The target is an HNH endonuclease from Chloroflexota, possibly a single domain of it.

Target sequence: MKFKLIRPTLETPFHIDWAWFDRNHLNAESFVRGQLCYSCHQRFEKGLAVEEVDHIDPETGEVIRMDSLRESILAHCQMQPDYLAPDVPVMQAILRVFLANNNQPLTAVGLSQRLRRSDAETLLRLLTASGVQNGVVPVKL

Starting nanobody, numbered sequentially along the chain: QVQLQESGGGLVQAGGSLRLSCAASGSITSNNIAGWYRQAPGKQREFVAISQFDYTYYAGSVKGRFTISRDNAKNTVYLQMNSLEPEDTAVYYCNVVIGPQAYWGQGTQVTVSA

In silico complex, binder last:
Amino acid sequence: MKFKLIRPTLETPFHIDWAWFDRNHLNAESFVRGQLCYSCHQRFEKGLAVEEVDHIDPETGEVIRMDSLRESILAHCQMQPDYLAPDVPVMQAILRVFLANNNQPLTAVGLSQRLRRSDAETLLRLLTASGVQNGVVPVKL
Amino acid sequence: QVQLQESGGGLVQAGGSLRLSCAASGSITSNNIAGWYRQAPGKQREFVAISQFDYTYYAGSVKGRFTISRDNAKNTVYLQMNSLEPEDTAVYYCNVVIGPQAYWGQGTQVTVSA
């Protein structure tokens, strides 16, 4: 059997594949909870339920159903000054970028502009190193 | 489900210009990656340009000659092609990525004569 090996390039979109967590016996909710700001983390510790809520896309007005953890990140945590601080490990920062944009795909160029701490080729190499990290994979074109 | 329709292709002499348009049947936002790809006869489809938010990225062979732009209010993506060369002859395809899905147009022919 012959197949073509396709390597991601600077124009390749990436996103989080949530099924990756299940396949690797990892709890995706725990990874998302780790990205909450202090105040939102306290709210969930004090009993705010993890449940589906409505989120209104501020650009389109579309109503989107999502869990309250991800909604908290979209609506609040991403605006905090420490969300993408330079001391956040790079693969965690990449996860935070995707959470902040509701998992809309980004290229390595788009990630570089969001993070402002690595060039796009460096990020591409990190994303294509052996093993998938934090479920970040190419979108099939 | 989004449908994409390219237009603006045609025959042009080397050194000329064309502007391609890609109309989307649904809403596209600055968050969505939009791009152009092309396929010459007997060759694999190759990347031309992408746009997302305020950034653009071009294939080296077209950088400085081609400009991608978009008008999200009209759900339309553009490719301005200047200083065209015979090597630019291809079918040009529009692409938009929305969530995990890539959408493609049917293509528009661009032919550049010497």

All structures and binding outcomes described here are computed predictions, not measurements.

## Mutant 1: Q52T

Per the model, Q52T probably impairs recognition of the target severely. Gln52, in the binder's CDR2, hydrogen-bonds to the backbone of target Pro105, whereas threonine, presumably too short, makes no lasting contact. Binder Gly99 also loses its backbone hydrogen bond to target Gln104, and new polar contacts with target Glu59 and Arg114 do not compensate. The starting design remains the parent.

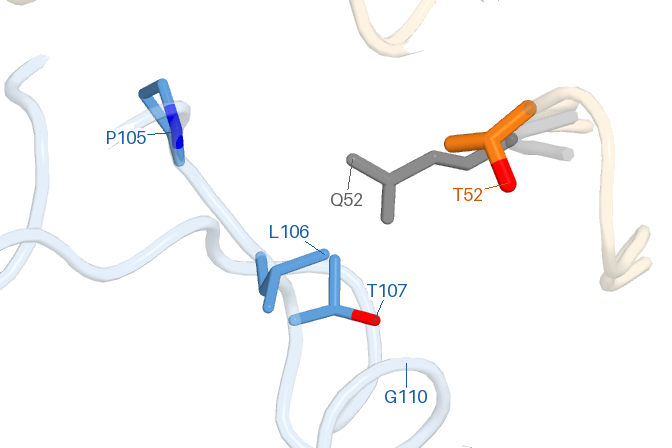
Q52T, with the old side chain in gray, the new one in orange, and target Pro105, Leu106, Thr107 and Gly110 in blue. In every panel, a dashed line is a polar contact in that particular model; the text counts only contacts that most of the models share.

## Mutant 2: N95D

When N95D is applied, predicted binding weakens sharply. Asn95 of CDR3 only grazes target Leu141, and the mutant cannot be placed reliably on the target. So slight a contact does not explain the loss, though the added charge may be poorly tolerated.

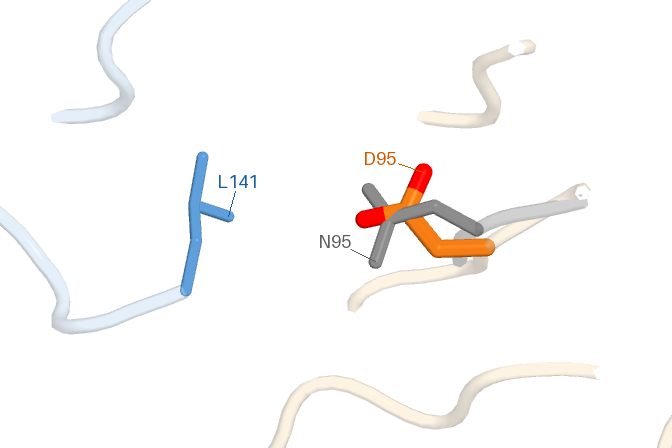
N95D, laid onto the parent's pose, beside target Leu141.

## Mutant 3: Y55V, N95S, I98F, P100S

Together, Y55V, N95S, I98F and P100S seem to hurt modelled binding badly. Tyr55 of CDR2 hydrogen-bonds to target Thr107 and the Gly110 backbone, and lies against Val109, Gly110 and Gln113. The three CDR3 residues merely brush the target. The mutant has no dependable pose, and no single mutation can be blamed.

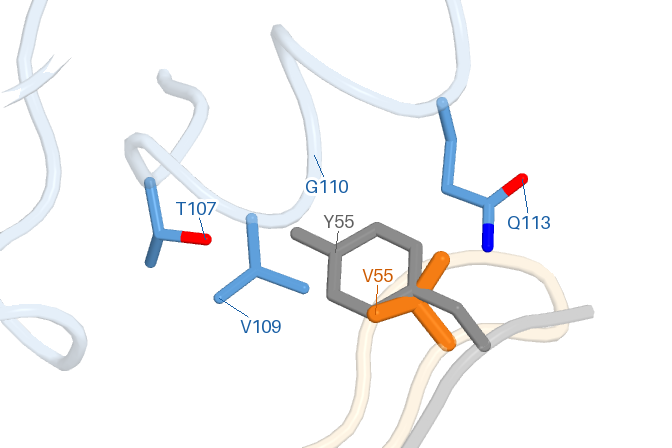
Y55V with target Thr107, Val109, Gly110 and Gln113.

## Mutant 4: F53N

The model indicates that F53N probably enhances recognition. Phe53 of CDR2 rests against target Arg114, which asparagine hardly reaches. However, binder Asn31 gains hydrogen bonds to target Asn101 and Arg114, and binder Gln52 settles against target Leu106. A smaller, polar residue may let its neighbors engage more closely. This mutant becomes the parent.

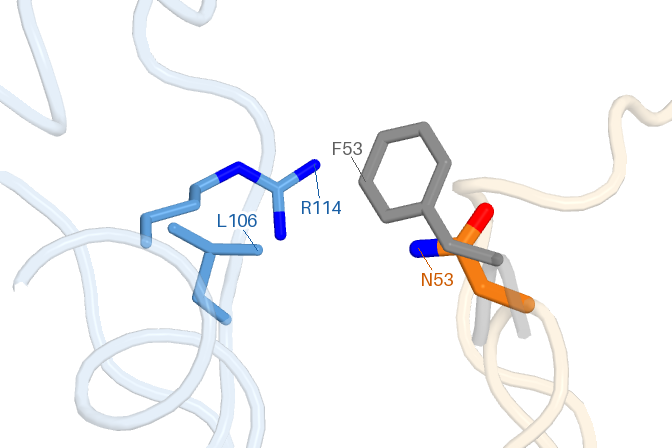
F53N with target Leu106 and Arg114.

## Mutant 5: Q52S, Y55V, G99P, P100Y

With Q52S, Y55V, G99P and P100Y applied, binding is expected to weaken greatly. In the parent, Gln52 engages target Pro105 and Leu106, Tyr55 now contacts only target Val109, Gly99 bonds to target Gln104, and Pro100 skims target His15 and Val139. No reliable complex emerges. Proline at 99 removes a backbone NH and restricts CDR3, but its effect cannot be separated from the others.

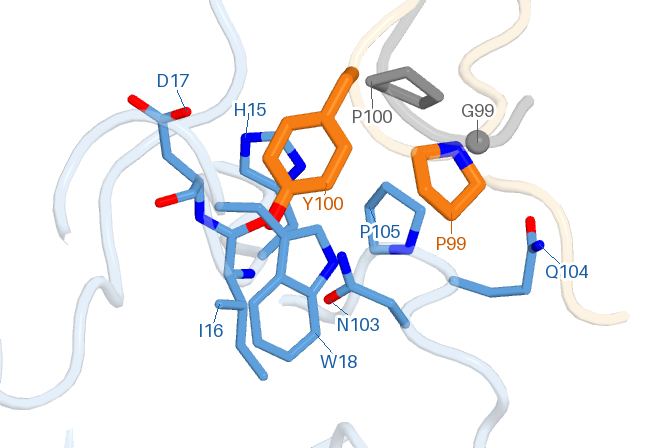
P100Y and G99P, laid onto the parent's pose, near target His15, Asp17, Trp18, Gln104 and Pro105.

## Mutant 6: N53G

N53G appears to reduce predicted binding. Glycine gives up the light touch on target Arg114, and the hydrogen bonds from binder Asn31 to target Asn101 and from binder Gly99 to target Gln104 disappear. Binder Asn32 gains a bond to that glutamine, apparently too little to compensate. Added flexibility in CDR2 is one possible cause.

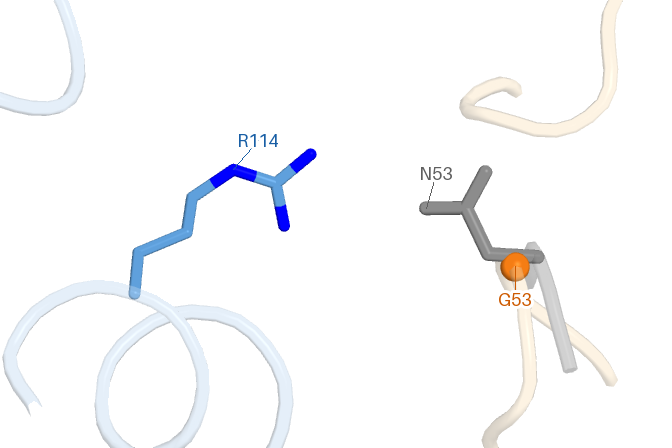
N53G beside target Arg114.

## Mutant 7: Q52V

According to the model, Q52V probably impairs recognition greatly. Binder Gln52 bonds to the backbone of target Pro105 and leans on Leu106, while the mutant finds no convincing pose. Valine is short and branched like threonine, which suggests that glutamine's reach and terminal amide matter.

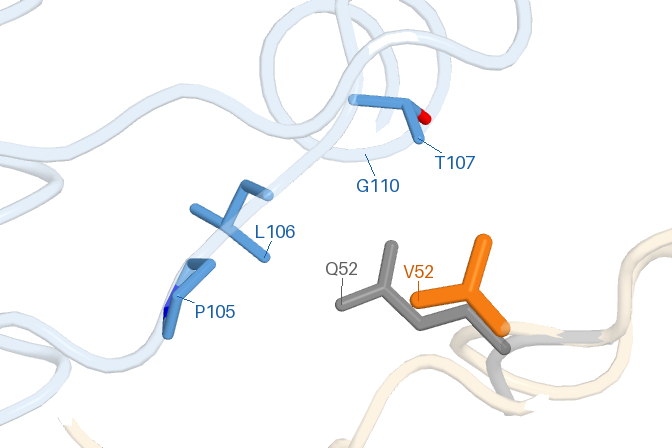
Q52V, laid onto the parent's pose, with target Pro105, Leu106, Thr107 and Gly110.

## Mutant 8: V97W

When V97W is introduced, computed binding falls steeply. Val97 of CDR3 makes a nonpolar contact with target Pro105. Tryptophan may be too bulky for this space, although the mutant's placement is too uncertain to show it.

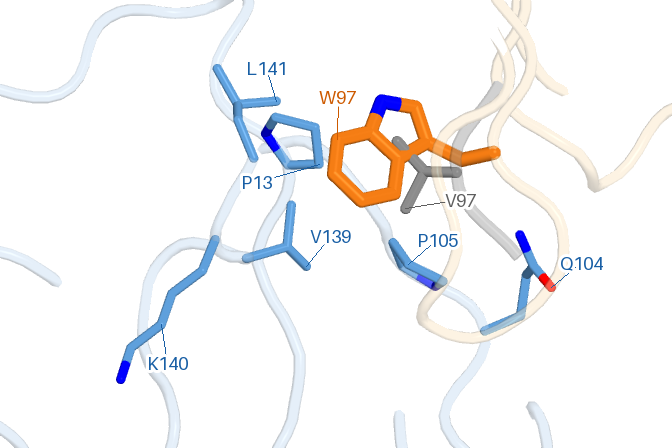
V97W with target Pro13, Gln104, Pro105, Val139, Lys140 and Leu141.

## Mutant 9: S30P

S30P seems neutral for predicted binding. Ser30 of CDR1 lies just within reach of target Glu59, and proline makes no persistent contact, so little appears to be at stake. The parent keeps serine.

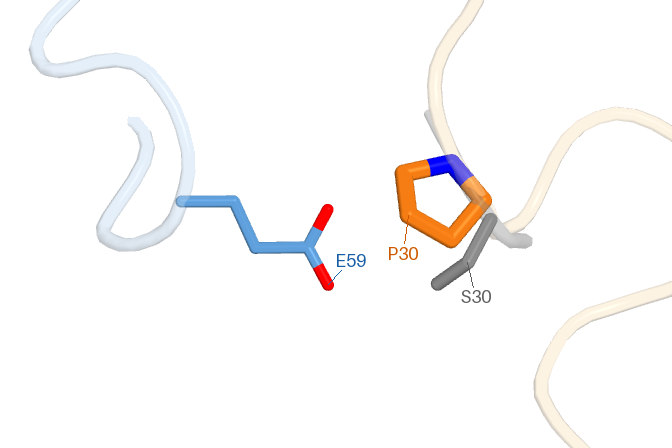
S30P beside target Glu59.

## Mutant 10: V97Y

Per the model, V97Y probably impairs recognition. Tyrosine keeps valine's contact with target Pro105 and adds Pro13 and Val139, but binder Gln52 parts from target Leu106. The ring may fill this nonpolar patch at the expense of the neighboring fit.

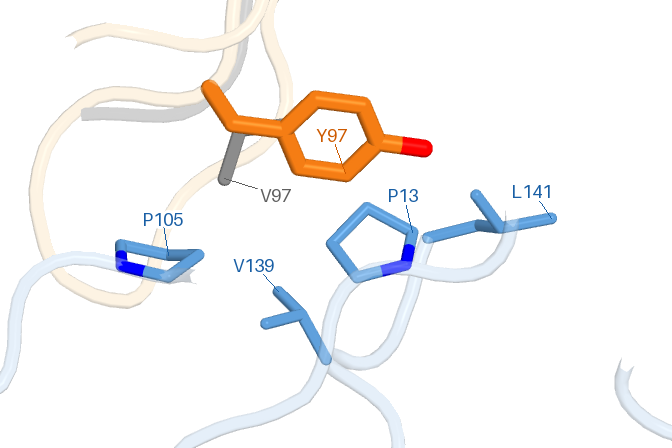
V97Y with target Pro13, Pro105, Val139 and Leu141.

## Mutant 11: P100R

With P100R in place, binding is predicted to weaken markedly. Arginine lies against target His15, which the CDR3 proline only brushes. Yet binder Gly99 loses its bond to target Gln104, and binder Asn31 trades its bonds to target Asn101 and Arg114 for simple contact with Gln104. Proline may serve mainly to hold the loop in shape.

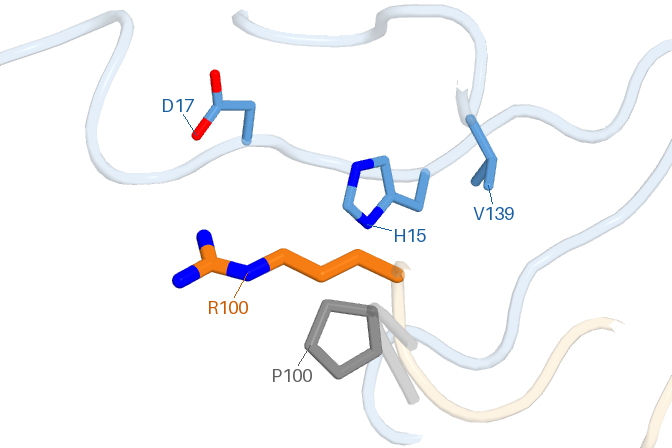
P100R with target His15, Asp17 and Val139.

## Mutant 12: N95Q

N95Q seems to hurt modelled binding severely. Both amides scarcely touch target Leu141, but binder Asn31 loses its bonds to target Asn101 and Arg114, and binder Gln52 leaves target Leu106. Taken with N95D, this suggests that Asn95 supports the binder's own structure.

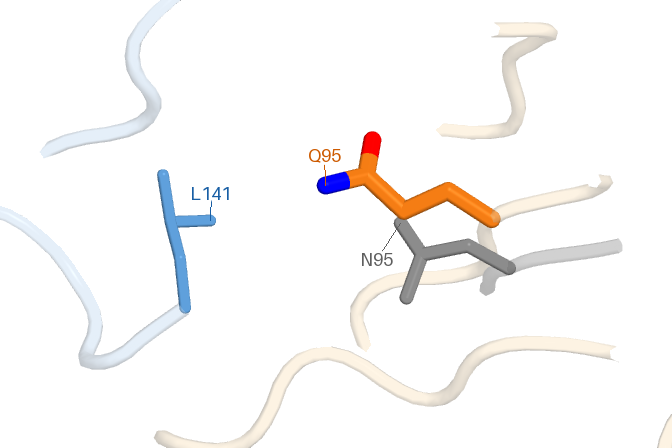
N95Q beside target Leu141.

## Mutant 13: V97L

In the model, V97L probably enhances recognition. Where valine meets only target Pro105, leucine also reaches Pro13, Val139 and Leu141, with no loss elsewhere. A flexible aliphatic chain seems to suit this hydrophobic patch better than the larger, rigid aromatics. This mutant, carrying F53N and V97L, becomes the parent.

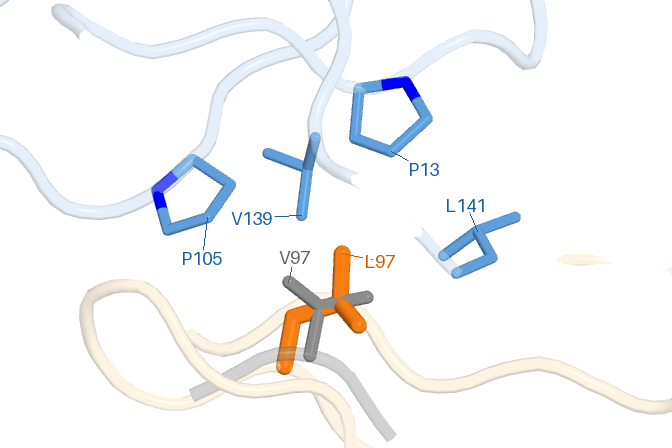
V97L with target Pro13, Pro105, Val139 and Leu141.

## Mutant 14: T29Y, Q52V, Y55L, Y57H

When T29Y, Q52V, Y55L and Y57H are combined, binding is expected to weaken drastically. In the parent, Thr29 grazes target Glu59 and Thr60, Gln52 bonds to target Pro105, Tyr55 meets target Val109, and Tyr57 covers target Leu10 and Glu11. The mutant has no trustworthy pose. Q52V, damaging by itself earlier, could suffice to explain this, leaving the other mutations unjudged.

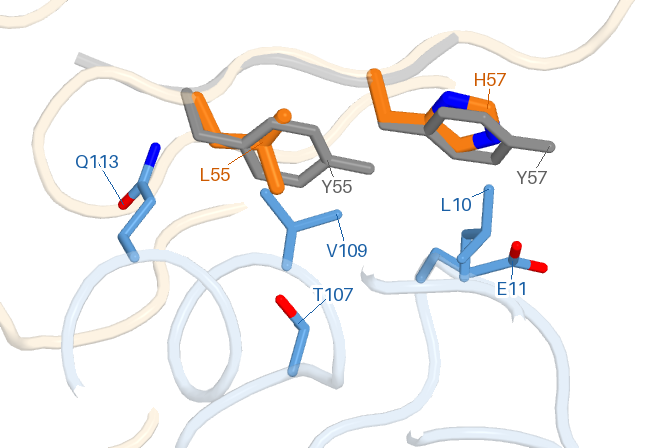
Y57H and Y55L, laid onto the parent's pose, with target Leu10, Glu11, Thr107, Val109 and Gln113.

## Mutant 15: I50Y, N53D, Y55L, L97I

As a set, I50Y, N53D, Y55L and L97I seem to help predicted binding. In CDR2, Tyr50 retains isoleucine's contact with target Glu11 and adds packing and a hydrogen bond to Thr107. Binder Asp53 turns a marginal contact with target Arg114 into a salt bridge, while binder Leu55 stays on target Val109, now joined by binder Tyr57.

There are costs: binder Ile97 keeps target Pro13 and Pro105 but releases Val139 and Leu141, binder Asn31 loses its bond to target Arg114, and binder Ile33 leaves target Leu106. The new polar pairings plausibly outweigh these, though no mutation is tested alone. All four pass into the new parent.

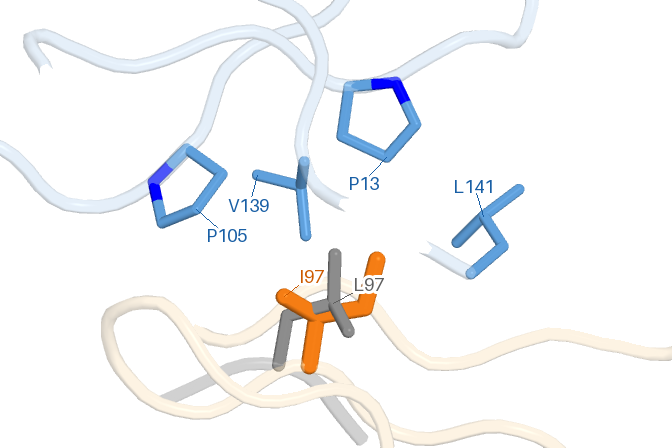
L97I with target Pro13, Pro105, Val139 and Leu141.

## Mutant 16: Q52Y

The model suggests that Q52Y probably impairs recognition profoundly. The binder loses the amide that bonds to the backbone of target Pro105, and no well-defined complex results. A large aromatic seems no better a substitute than the short side chains.

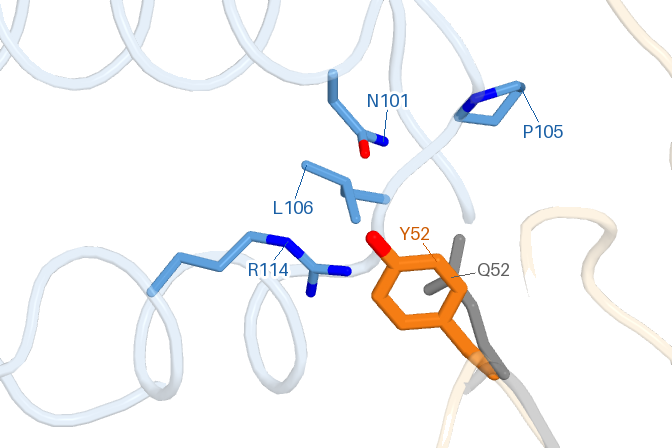
Q52Y, laid onto the parent's pose, with target Asn101, Pro105, Leu106 and Arg114.

## Mutant 17: I33L, D54Y, N95M, Q101Y

When I33L, D54Y, N95M and Q101Y are applied, computed binding weakens. Ile33 of CDR1 sits against target Pro13 and Pro105, whereas leucine only skims Pro13 and Thr107. Tyrosine at binder position 54 forfeits aspartate's hydrogen bond to target Gln113, and binder Gly99 loses its bond to target Gln104. Binder positions 95 and 101 make little or no contact either way. The lost interactions offer a likely explanation, but their shares are unknown.

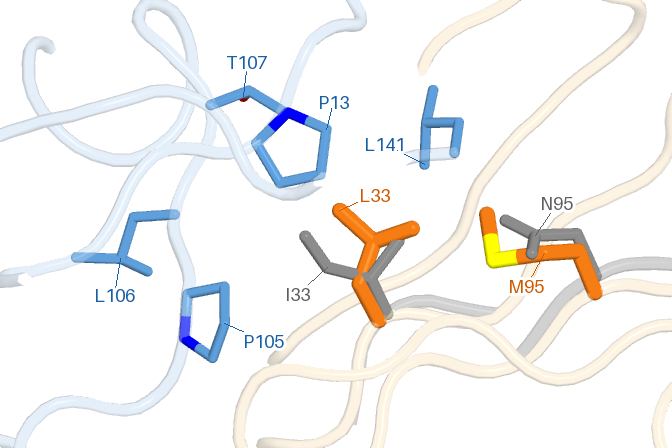
I33L and N95M with target Pro13, Pro105, Leu106, Thr107 and Leu141.

## Mutant 18: N31I, Y50I, D53L, I97V

Together, N31I, Y50I, D53L and I97V seem to hurt predicted binding greatly. On the binder, position 31 loses its hold on target Asn101 and Gln104, position 50 loses target Thr107, and position 97 loses target Pro13. Binder Leu53 touches target Leu106 in place of the salt bridge with Arg114. Binder Gln52 shifts its hydrogen bonding from target Pro105 to Thr107, and binder Gly99 releases target Gln104. Nonpolar replacements appear to dismantle the polar network collectively, and the parent is retained.

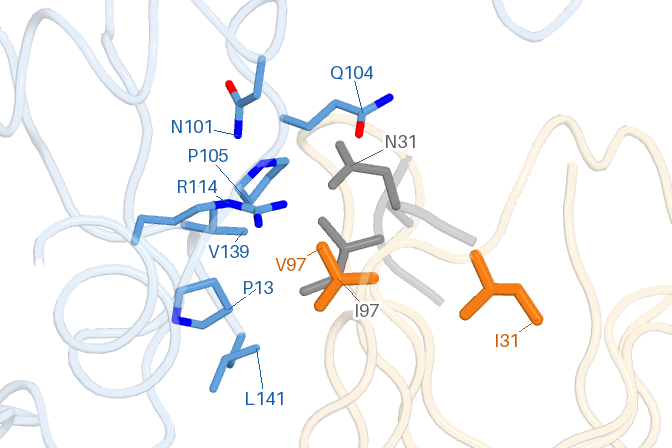
I97V and N31I with target Pro13, Asn101, Gln104, Pro105 and Arg114.

## The resulting design

The best design overall is mutant 15, which differs from the start by I50Y, F53D, Y55L and V97I. It is predicted to bind far better than the starting nanobody, with a confidently modelled interface.

Final sequence: QVQLQESGGGLVQAGGSLRLSCAASGSITSNNIAGWYRQAPGKQREFVAYSQDDLTYYAGSVKGRFTISRDNAKNTVYLQMNSLEPEDTAVYYCNVIIGPQAYWGQGTQVTVSA

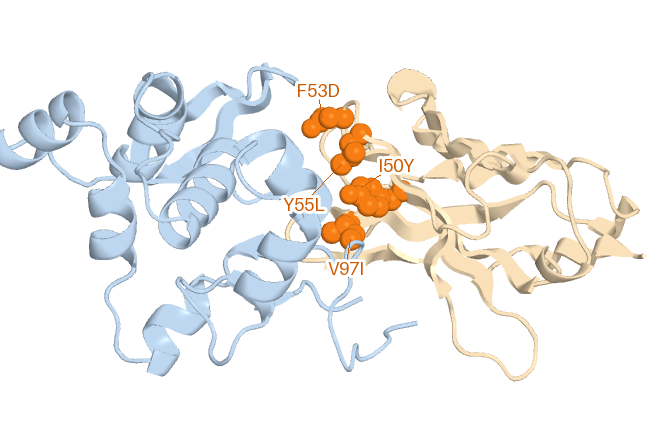
The whole final complex, with the target in pale blue, the binder in pale orange and the side chains that differ from the start as orange spheres.

## What the target asks of a binder

The predictions favor polar anchors around a compact hydrophobic contact. Binder Gln52 bonds to the backbone of target Pro105, and every replacement tried fares much worse. The backbone of binder Gly99 bonds to target Gln104, a link lost in several poorer mutants. The best combination also pairs binder Tyr50 with target Thr107, binder Asp53 with target Arg114, binder Asn31 with target Asn101, and binder Asp54 with target Gln113.

Against target Pro13 and Pro105, the predictions favor medium aliphatic side chains: leucine or isoleucine at binder position 97, alongside Ile33. Binder Leu55 and Tyr57 cover target Val109, while framework Phe47 and Trp104 rest on target Glu11 and Leu141, respectively.

They disfavor aromatics at binder position 97, glycine or hydrophobic residues at 53, and replacement of Asn95 or Pro100, which hardly touch the target but may shape CDR3. Added contact tends not to pay when it displaces the interactions already in place.